# Interface mutations in a nanobody against an anti-sigma factor antagonist

The starting design is a nanobody modelled against an anti-sigma factor antagonist from the Terrabacteria group, possibly a single domain of that protein. All structures and outcomes here come from computational prediction, not measurement. Numbering is sequential along each chain and follows no antibody scheme.

Target: MELDVRATRENGVCVLELHGEVDVYTSPALKERLVAAIEDGCNDIVVALDGVGFIDSSGLGVLVGGLRRAKERGGAIRLVCTRDNILKIFRITGLDKVFPTFATLEEAKEF

Starting design: QVQLQESGGGLVQPGGSLRLSCAASGSTSGIVERGWYRQAPGKQRELVAAIASTGDTMYADSVKGRFTISRDNAKNTVYLQMNSLKPEDTAVYYCTALSRELLDLYWGQGTQVTVSS

The two are predicted to dock like this:
């Protein structure tokens, strides 16, 4: 399966736009991009999930591990997602209480 | 900070059944999801089943109807009941725990399941 990750950086905010599926095959690539952004000094990271059709435990693990790394440096990770199937996964795991989630990239950047 | 111990693997004939167990210890209060992955020889690790703290479950298509994930919260243990086993189910099975409080995904050491006549 494939995952495309597009990274951009604006005013100290790193945006990772994801397209595809986040599973055990693709989550290492997401982890690498998240770790790189954090090590490059991004204080705030936005992960855009509107292009993601599926995420499993391995993908959730990458996101929570990324949040832990970001918090160690005083940073944060926020999400952009409007897809109901993905939002449900965050709700049933309670991760919606850990990751501030927004309908638009503009809202996530201003948080 | 979370330790996971699998048990129940072994050798079984096609059509047989096994029940895997995974006990969690350590800082378990923040766990929001438990799961099972497997890795067959020469293949990448794949999701088998997961259960959220809400009780919602998820299964790989290849195991639906044959495998059941369940949990016993009093024992901090999840189970994978595997029925109608096929040679294709031969793999090392790993349990997982996702902690919202510790912000990490934890893995067990794995238990071998072999389905062979």
């Amino acid at each position: 399966m494939e995952l495309d990750v597009r990274a951009t950086r604006e005013n100290g905010v790193c945006v990772l736009e994801l397209h595809g599926e986040v599973d055990v095959y693709t989550s290492p690539a997401l982890k690498e991009r998240l770790v790189a952004a954090i090590e490059d000094g991004c204080n705030d990271i936005v992960v855009a999930l509107d292009g993601v059709g599926f995420i499993d435990s391995s993908g959730l693990g990458v996101l929570v591990g990324g949040l832990r790394r970001a918090k160690e440096r005083g940073g944060a990770i926020r999400l952009v997602c409007t897809r109901d199937n993905i939002l449900k996964i965050f709700r049933i795991t309670g991760l919606d209480k850990v990751f501030p989630t927004f309908a638009t990239l503009e809202e996530a950047k201003e948080f | 900070q979370v330790q996971l111990q699998e048990s129940g693997g072994g050798l079984v004939q096609p059509g047989g059944s096994l029940r895997l167990s995974c006990a969690a210890s350590g800082s378990t209060s923040g766990i929001v999801e438990r799961g099972w992955y497997r890795q067959a020889p020469g293949k990448q690790r794949e999701l088998v089943a997961a259960i959220a703290s809400t009780g919602d479950t998820m299964y790989a298509d290849s195991v639906k109807g044959r495998f059941t994930i369940s949990r016993d919260n009093a024992k901090n243990t999840v189970y994978l009941q595997m029925n109608s086993l096929k040679p294709e189910d031969t793999a090392v099975y790993y349990c997982t725990a996702l902690s919202r409080e510790l912000l990490d995904l934890y893995w067990g050491q794995g238990t071998q399941v072999t389905v062979s006549s």

The binder's CDR3 lies against target helices at Leu60, Val64, Leu67, Arg68 and Leu95, while CDR1 and CDR2 cover target Thr93 and Ile92. In the binder's framework, Tyr37 hydrogen-bonds to target Asp56 and the backbone of Ser57 and Ser58, and Gln44 rests on target Tyr25. Each candidate is compared with the incumbent, the best design so far.

## 1. Position 56

The first candidate has tryptophan in place of Asp56, a CDR2 residue resting on target Ile92. Were the binder to take on this mutation, the predicted result would be a large loss of binding. No reliable pose emerges, perhaps because the indole is too bulky or the carboxylate is needed.

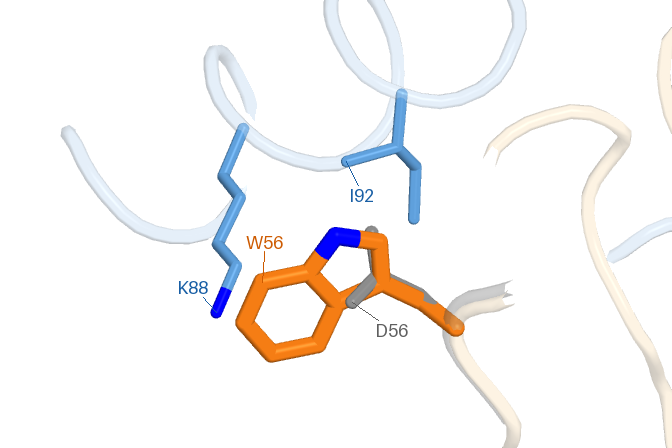
Tryptophan in place of binder Asp56, overlaid on the incumbent's pose near target Lys88 and Ile92, with the old side chain gray, the new one orange and target residues blue. The close-ups each come from a single predicted structure, whose polar contacts are dashed; some don't hold up in repeat predictions, and the text doesn't count them.

## 2. Position 32

CDR1 receives aspartate in place of Val32, which contacts target Thr93. The model suggests that this leaves the binder holding the target less tightly. The complex cannot be placed with confidence; burying a charge at a nonpolar contact is probably costly.

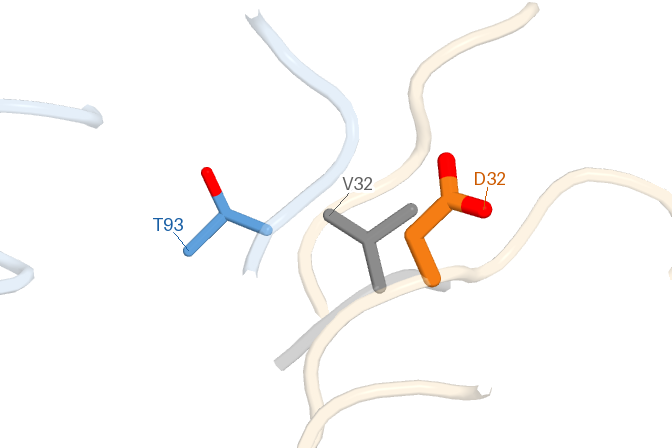
Aspartate in place of binder Val32, with target Thr93.

## 3. Position 102

This candidate carries glutamate in place of Leu102, a CDR3 residue that grazes target Arg68. In terms of predicted binding, it is neither a clear gain nor a clear loss. Glutamate also just brushes Arg68, apparently too peripherally to exploit the opposite charge, and leucine stays.

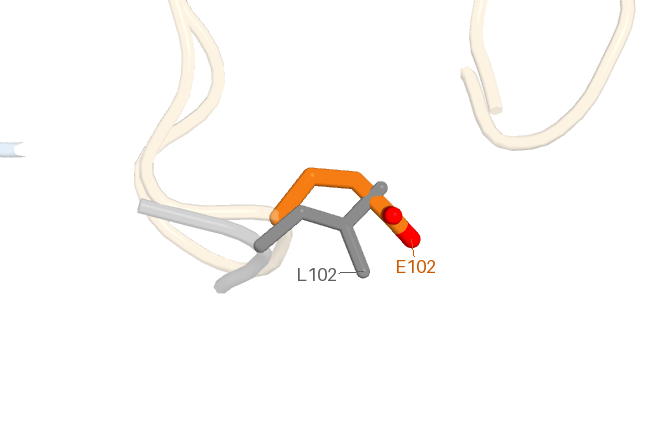
Glutamate in place of binder Leu102, with no target residue near enough to draw.

## 4. Position 98

The mutation is threonine in place of Leu98, which packs from CDR3 against target Leu60. The computed verdict is sharply reduced binding. No dependable pose results, and the shorter, polar side chain likely leaves a hydrophobic patch uncovered.

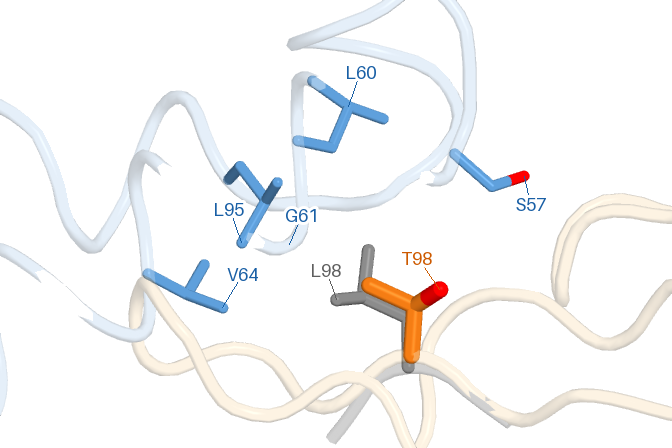
Threonine in place of binder Leu98, overlaid on the incumbent's pose near target Leu60, Val64 and Leu95.

## 5. Position 56

With leucine in place of Asp56, the binder offers target Ile92 a nonpolar neighbor. Adopting it would bring a large predicted loss of binding. The pose is again uncertain. Leucine is much smaller than tryptophan, so bulk alone seems an insufficient explanation.

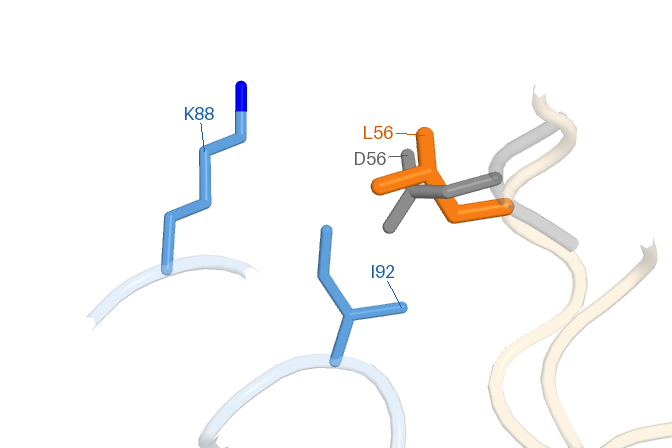
Leucine in place of binder Asp56, with target Lys88 and Ile92.

## 6. Position 104

CDR3 takes glutamate in place of Asp104, which forms a salt bridge with target Arg68. This is expected to leave the binder gripping more tightly, and the candidate becomes the incumbent. Glutamate keeps the charge and adds a methylene, yet loses the bridge and only skims target Val64 and Arg68. The contacts do not explain the gain.

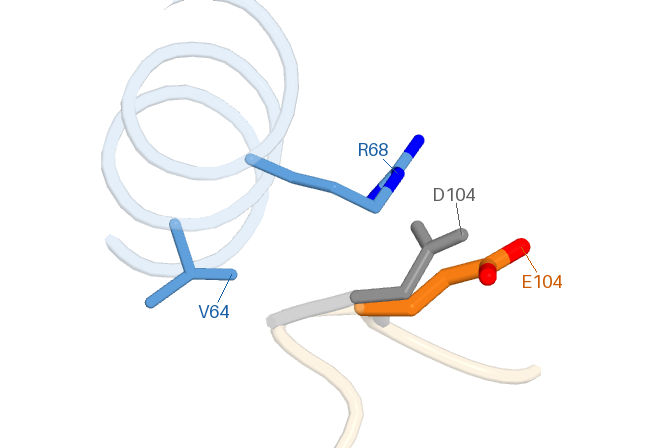
Glutamate in place of binder Asp104, with target Val64 and Arg68.

## 7. Position 53

Here CDR2 has threonine in place of Ser53, which lightly touches target Ile92. For modelled binding, this is a step backward. Threonine makes no stable target contact. Binder Glu33 gains packing on target Thr93, but binder Tyr37 and Met58 lose theirs on target Val24 and Phe54, respectively. The added methyl may shift how the nanobody sits.

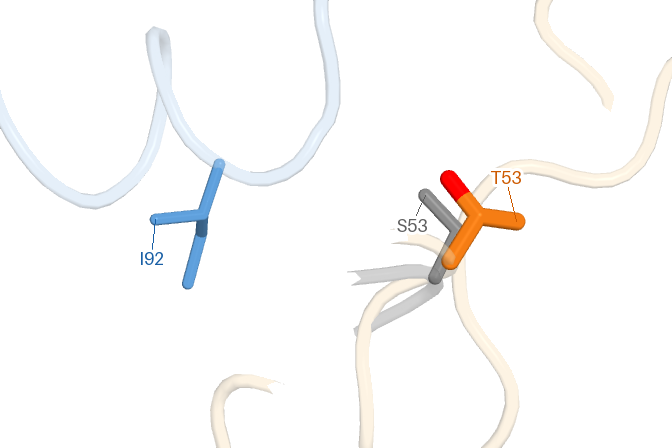
Threonine in place of binder Ser53, with target Ile92.

## 8. Position 102

The binder receives valine in place of Leu102, at the fringe of target Arg68. The predicted verdict is reduced binding, although the glancing contact persists. Since glutamate is tolerated, valine's branching next to the backbone may disturb the loop.

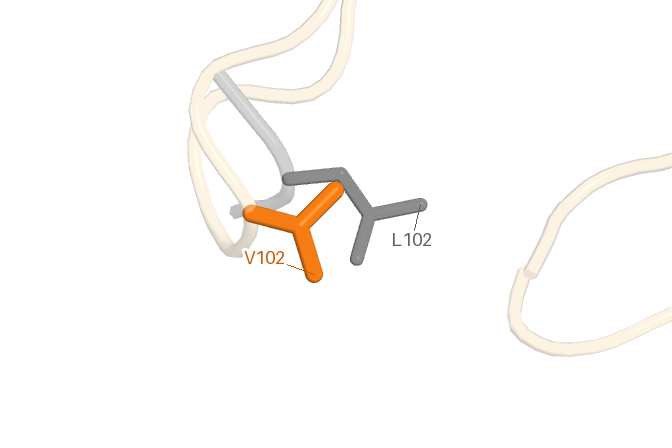
Valine in place of binder Leu102, with no target residue near enough to draw.

## 9. Position 56

This candidate puts isoleucine in place of Asp56, the binder residue beside target Ile92. The result would be a steep fall in predicted binding. No trustworthy pose is found, suggesting that reshaping a hydrophobic side chain cannot make up for the missing aspartate.

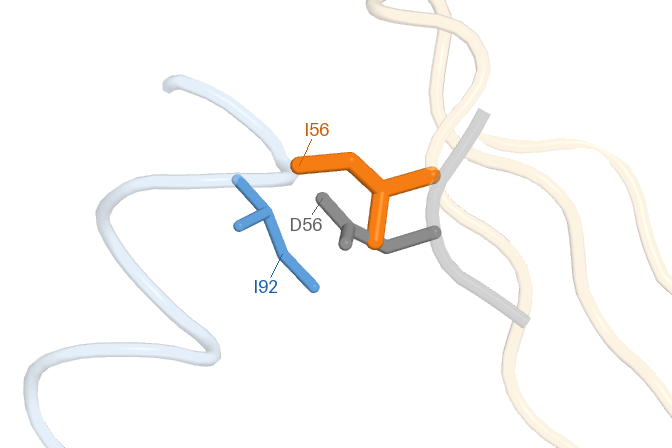
Isoleucine in place of binder Asp56, with target Ile92.

## 10. Position 103

CDR3 carries isoleucine in place of Leu103, which nestles against target Val64, Leu67 and Arg68 and makes a backbone hydrogen bond to Arg68. In the model, this probably leaves the binder far more weakly attached. The pose becomes unreliable. The two residues are isomers, so shape appears to matter beyond hydrophobicity.

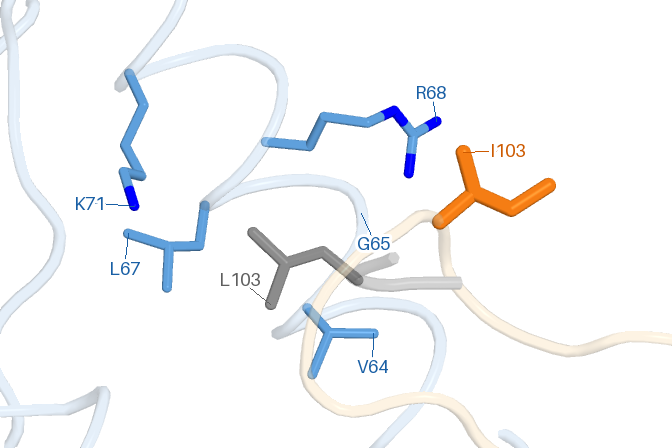
Isoleucine in place of binder Leu103, overlaid on the incumbent's pose near target Val64, Leu67 and Arg68.

## 11. Position 56

The binder again takes leucine in place of Asp56 next to target Ile92, now with Glu104 present. In predicted binding, it is a long step backward, once more without a credible pose. The binder's aspartate may support CDR2 or complement nearby target Lys88, though no salt bridge is seen.

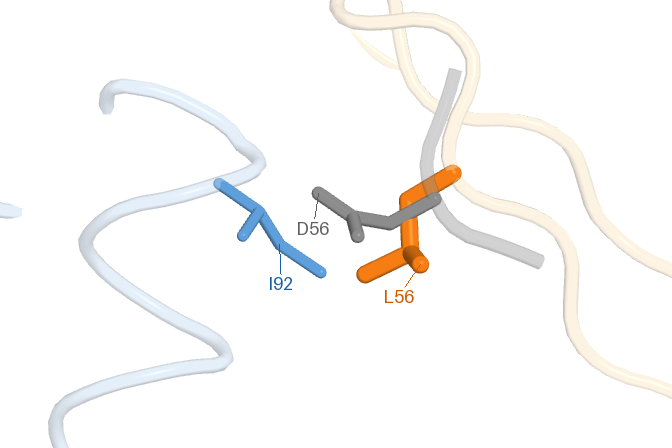
Leucine in place of binder Asp56, with target Ile92.

## 12. Position 104

The mutation is glycine in place of Glu104, which skims target Val64 and Arg68. The modelled verdict is weaker binding. Only a faint contact with Val64 remains. Glycine may loosen CDR3, and it removes a negative charge near the arginine.

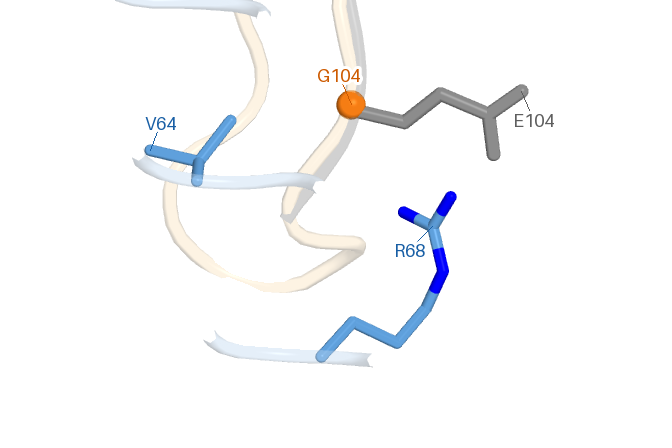
Glycine in place of binder Glu104, with target Val64 and Arg68.

## 13. Position 100

CDR3 has leucine in place of Arg100, which hydrogen-bonds to the backbone of target Gly94, packs against Gly94, Leu95 and Val98, and lies near the like charge of target Lys97. The swap would leave predicted binding about the same, so arginine stays. Leucine keeps only the Gly94 and Leu95 packing; relief of charge repulsion may offset the lost contacts.

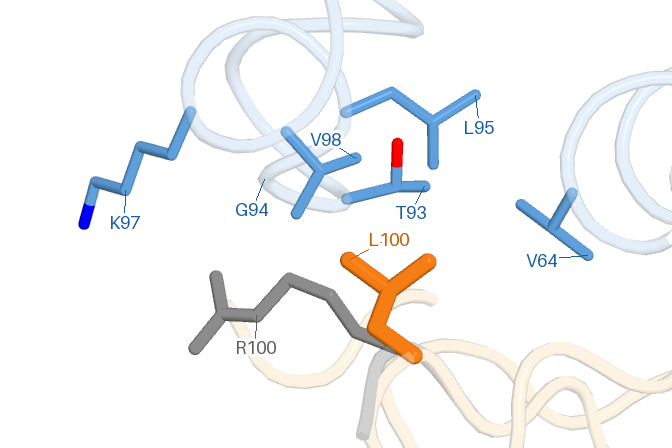
Leucine in place of binder Arg100, with target Gly94, Leu95, Lys97 and Val98.

## 14. Position 33

CDR1 receives leucine in place of Glu33, which hydrogen-bonds to target Ser57. This is predicted to leave the binder holding on more tightly, and the candidate becomes the incumbent, with Glu104 retained. Leucine packs against target Ser57 and Thr93, while binder Met58 loses contact with target Phe54. Nonpolar packing plausibly suits this spot better than a charge that must shed water to make its hydrogen bond.

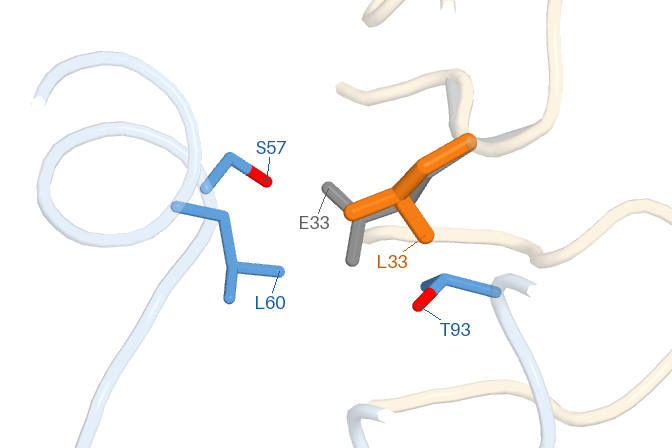
Leucine in place of binder Glu33, with target Ser57, Leu60 and Thr93.

## 15. Position 103

This candidate has threonine in place of Leu103, the binder's contact with target Val64, Leu67 and Arg68. In computed binding, it falls far behind the incumbent, and its pose is uncertain. Like isoleucine, threonine branches next to the backbone, which may spoil the fit, and it offers less nonpolar surface.

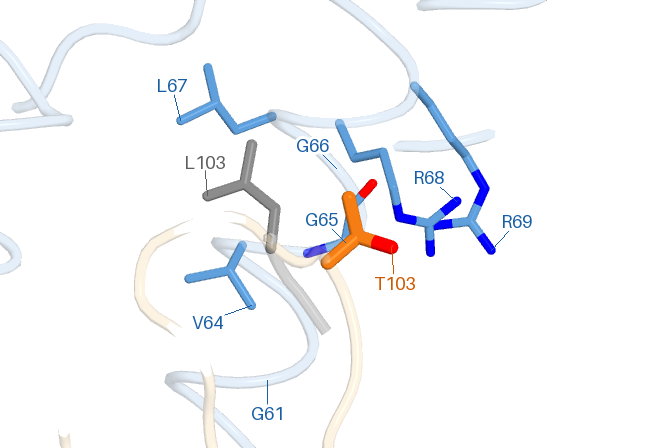
Threonine in place of binder Leu103, overlaid on the incumbent's pose near target Val64, Leu67 and Arg68.

## 16. Position 104

With Leu33 now present, the binder again takes glycine in place of Glu104, at the edge of target Val64 and Arg68. The predicted verdict is greatly reduced binding. Both light contacts survive, so loop flexibility or lost charge is a likelier cause than lost packing.

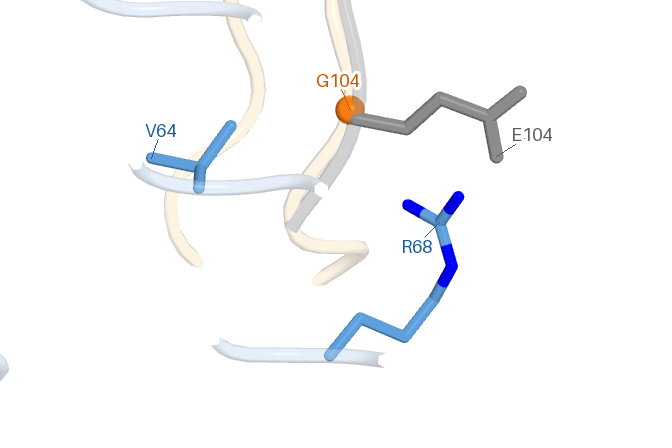
Glycine in place of binder Glu104, with target Val64 and Arg68.

## 17. Position 105

CDR3 takes threonine in place of Leu105, which lies against target Ser57 and Gly61. Accepting it would mean a large loss of predicted binding. Threonine only grazes Gly61, and a new salt bridge between binder Glu104 and target Arg68 fails to compensate. Leucine's reach is probably needed to cover these small helix residues.

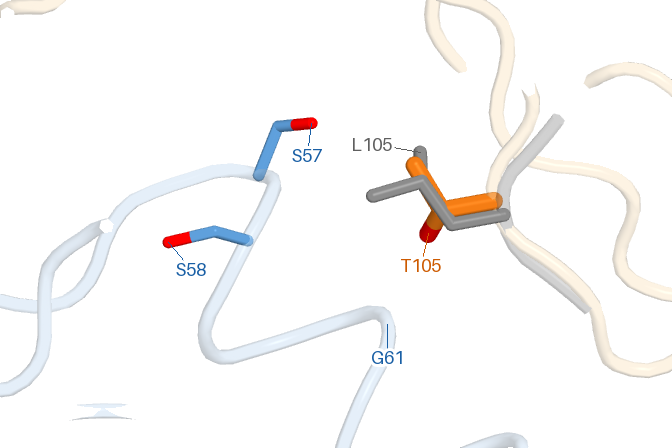
Threonine in place of binder Leu105, with target Ser57, Ser58 and Gly61.

## The resulting design

The best design is candidate 14, with leucine in place of Glu33 and glutamate in place of Asp104. It is predicted to bind far better than the starting design, with moderate confidence in the modelled interface.

Final design: QVQLQESGGGLVQPGGSLRLSCAASGSTSGIVLRGWYRQAPGKQRELVAAIASTGDTMYADSVKGRFTISRDNAKNTVYLQMNSLKPEDTAVYYCTALSRELLELYWGQGTQVTVSS

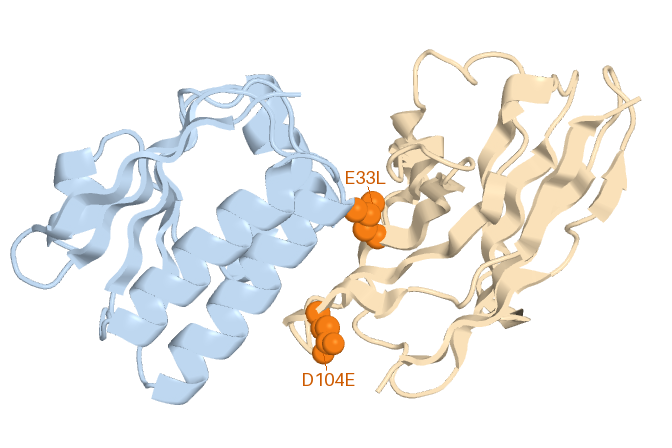
The whole final complex, with the target pale blue, the binder pale orange and the side chains that differ from the start as orange spheres.

## What the predictions favor

The predictions favor nonpolar coverage of the target's helices: binder Leu98 on Leu60, Leu103 on Val64, Leu67 and Arg68, Leu105 on Ser57 and Gly61, Leu33 on Ser57 and Thr93, and Val32 on Thr93. Binder Tyr37 keeps its hydrogen bonds to target Asp56, Ser57 and Ser58, though its importance is untested.

Elsewhere on the binder, the models prefer aspartate at 56, serine at 53 and glutamate at 104, where a salt bridge to target Arg68 does not by itself signal a better design. Position 100 tolerates leucine and position 102 glutamate, without gain. The predictions argue against hydrophobic replacements at 56, aspartate at 32, glycine at 104, threonine at 53, and the β-branched residues tried in place of the CDR3 leucines.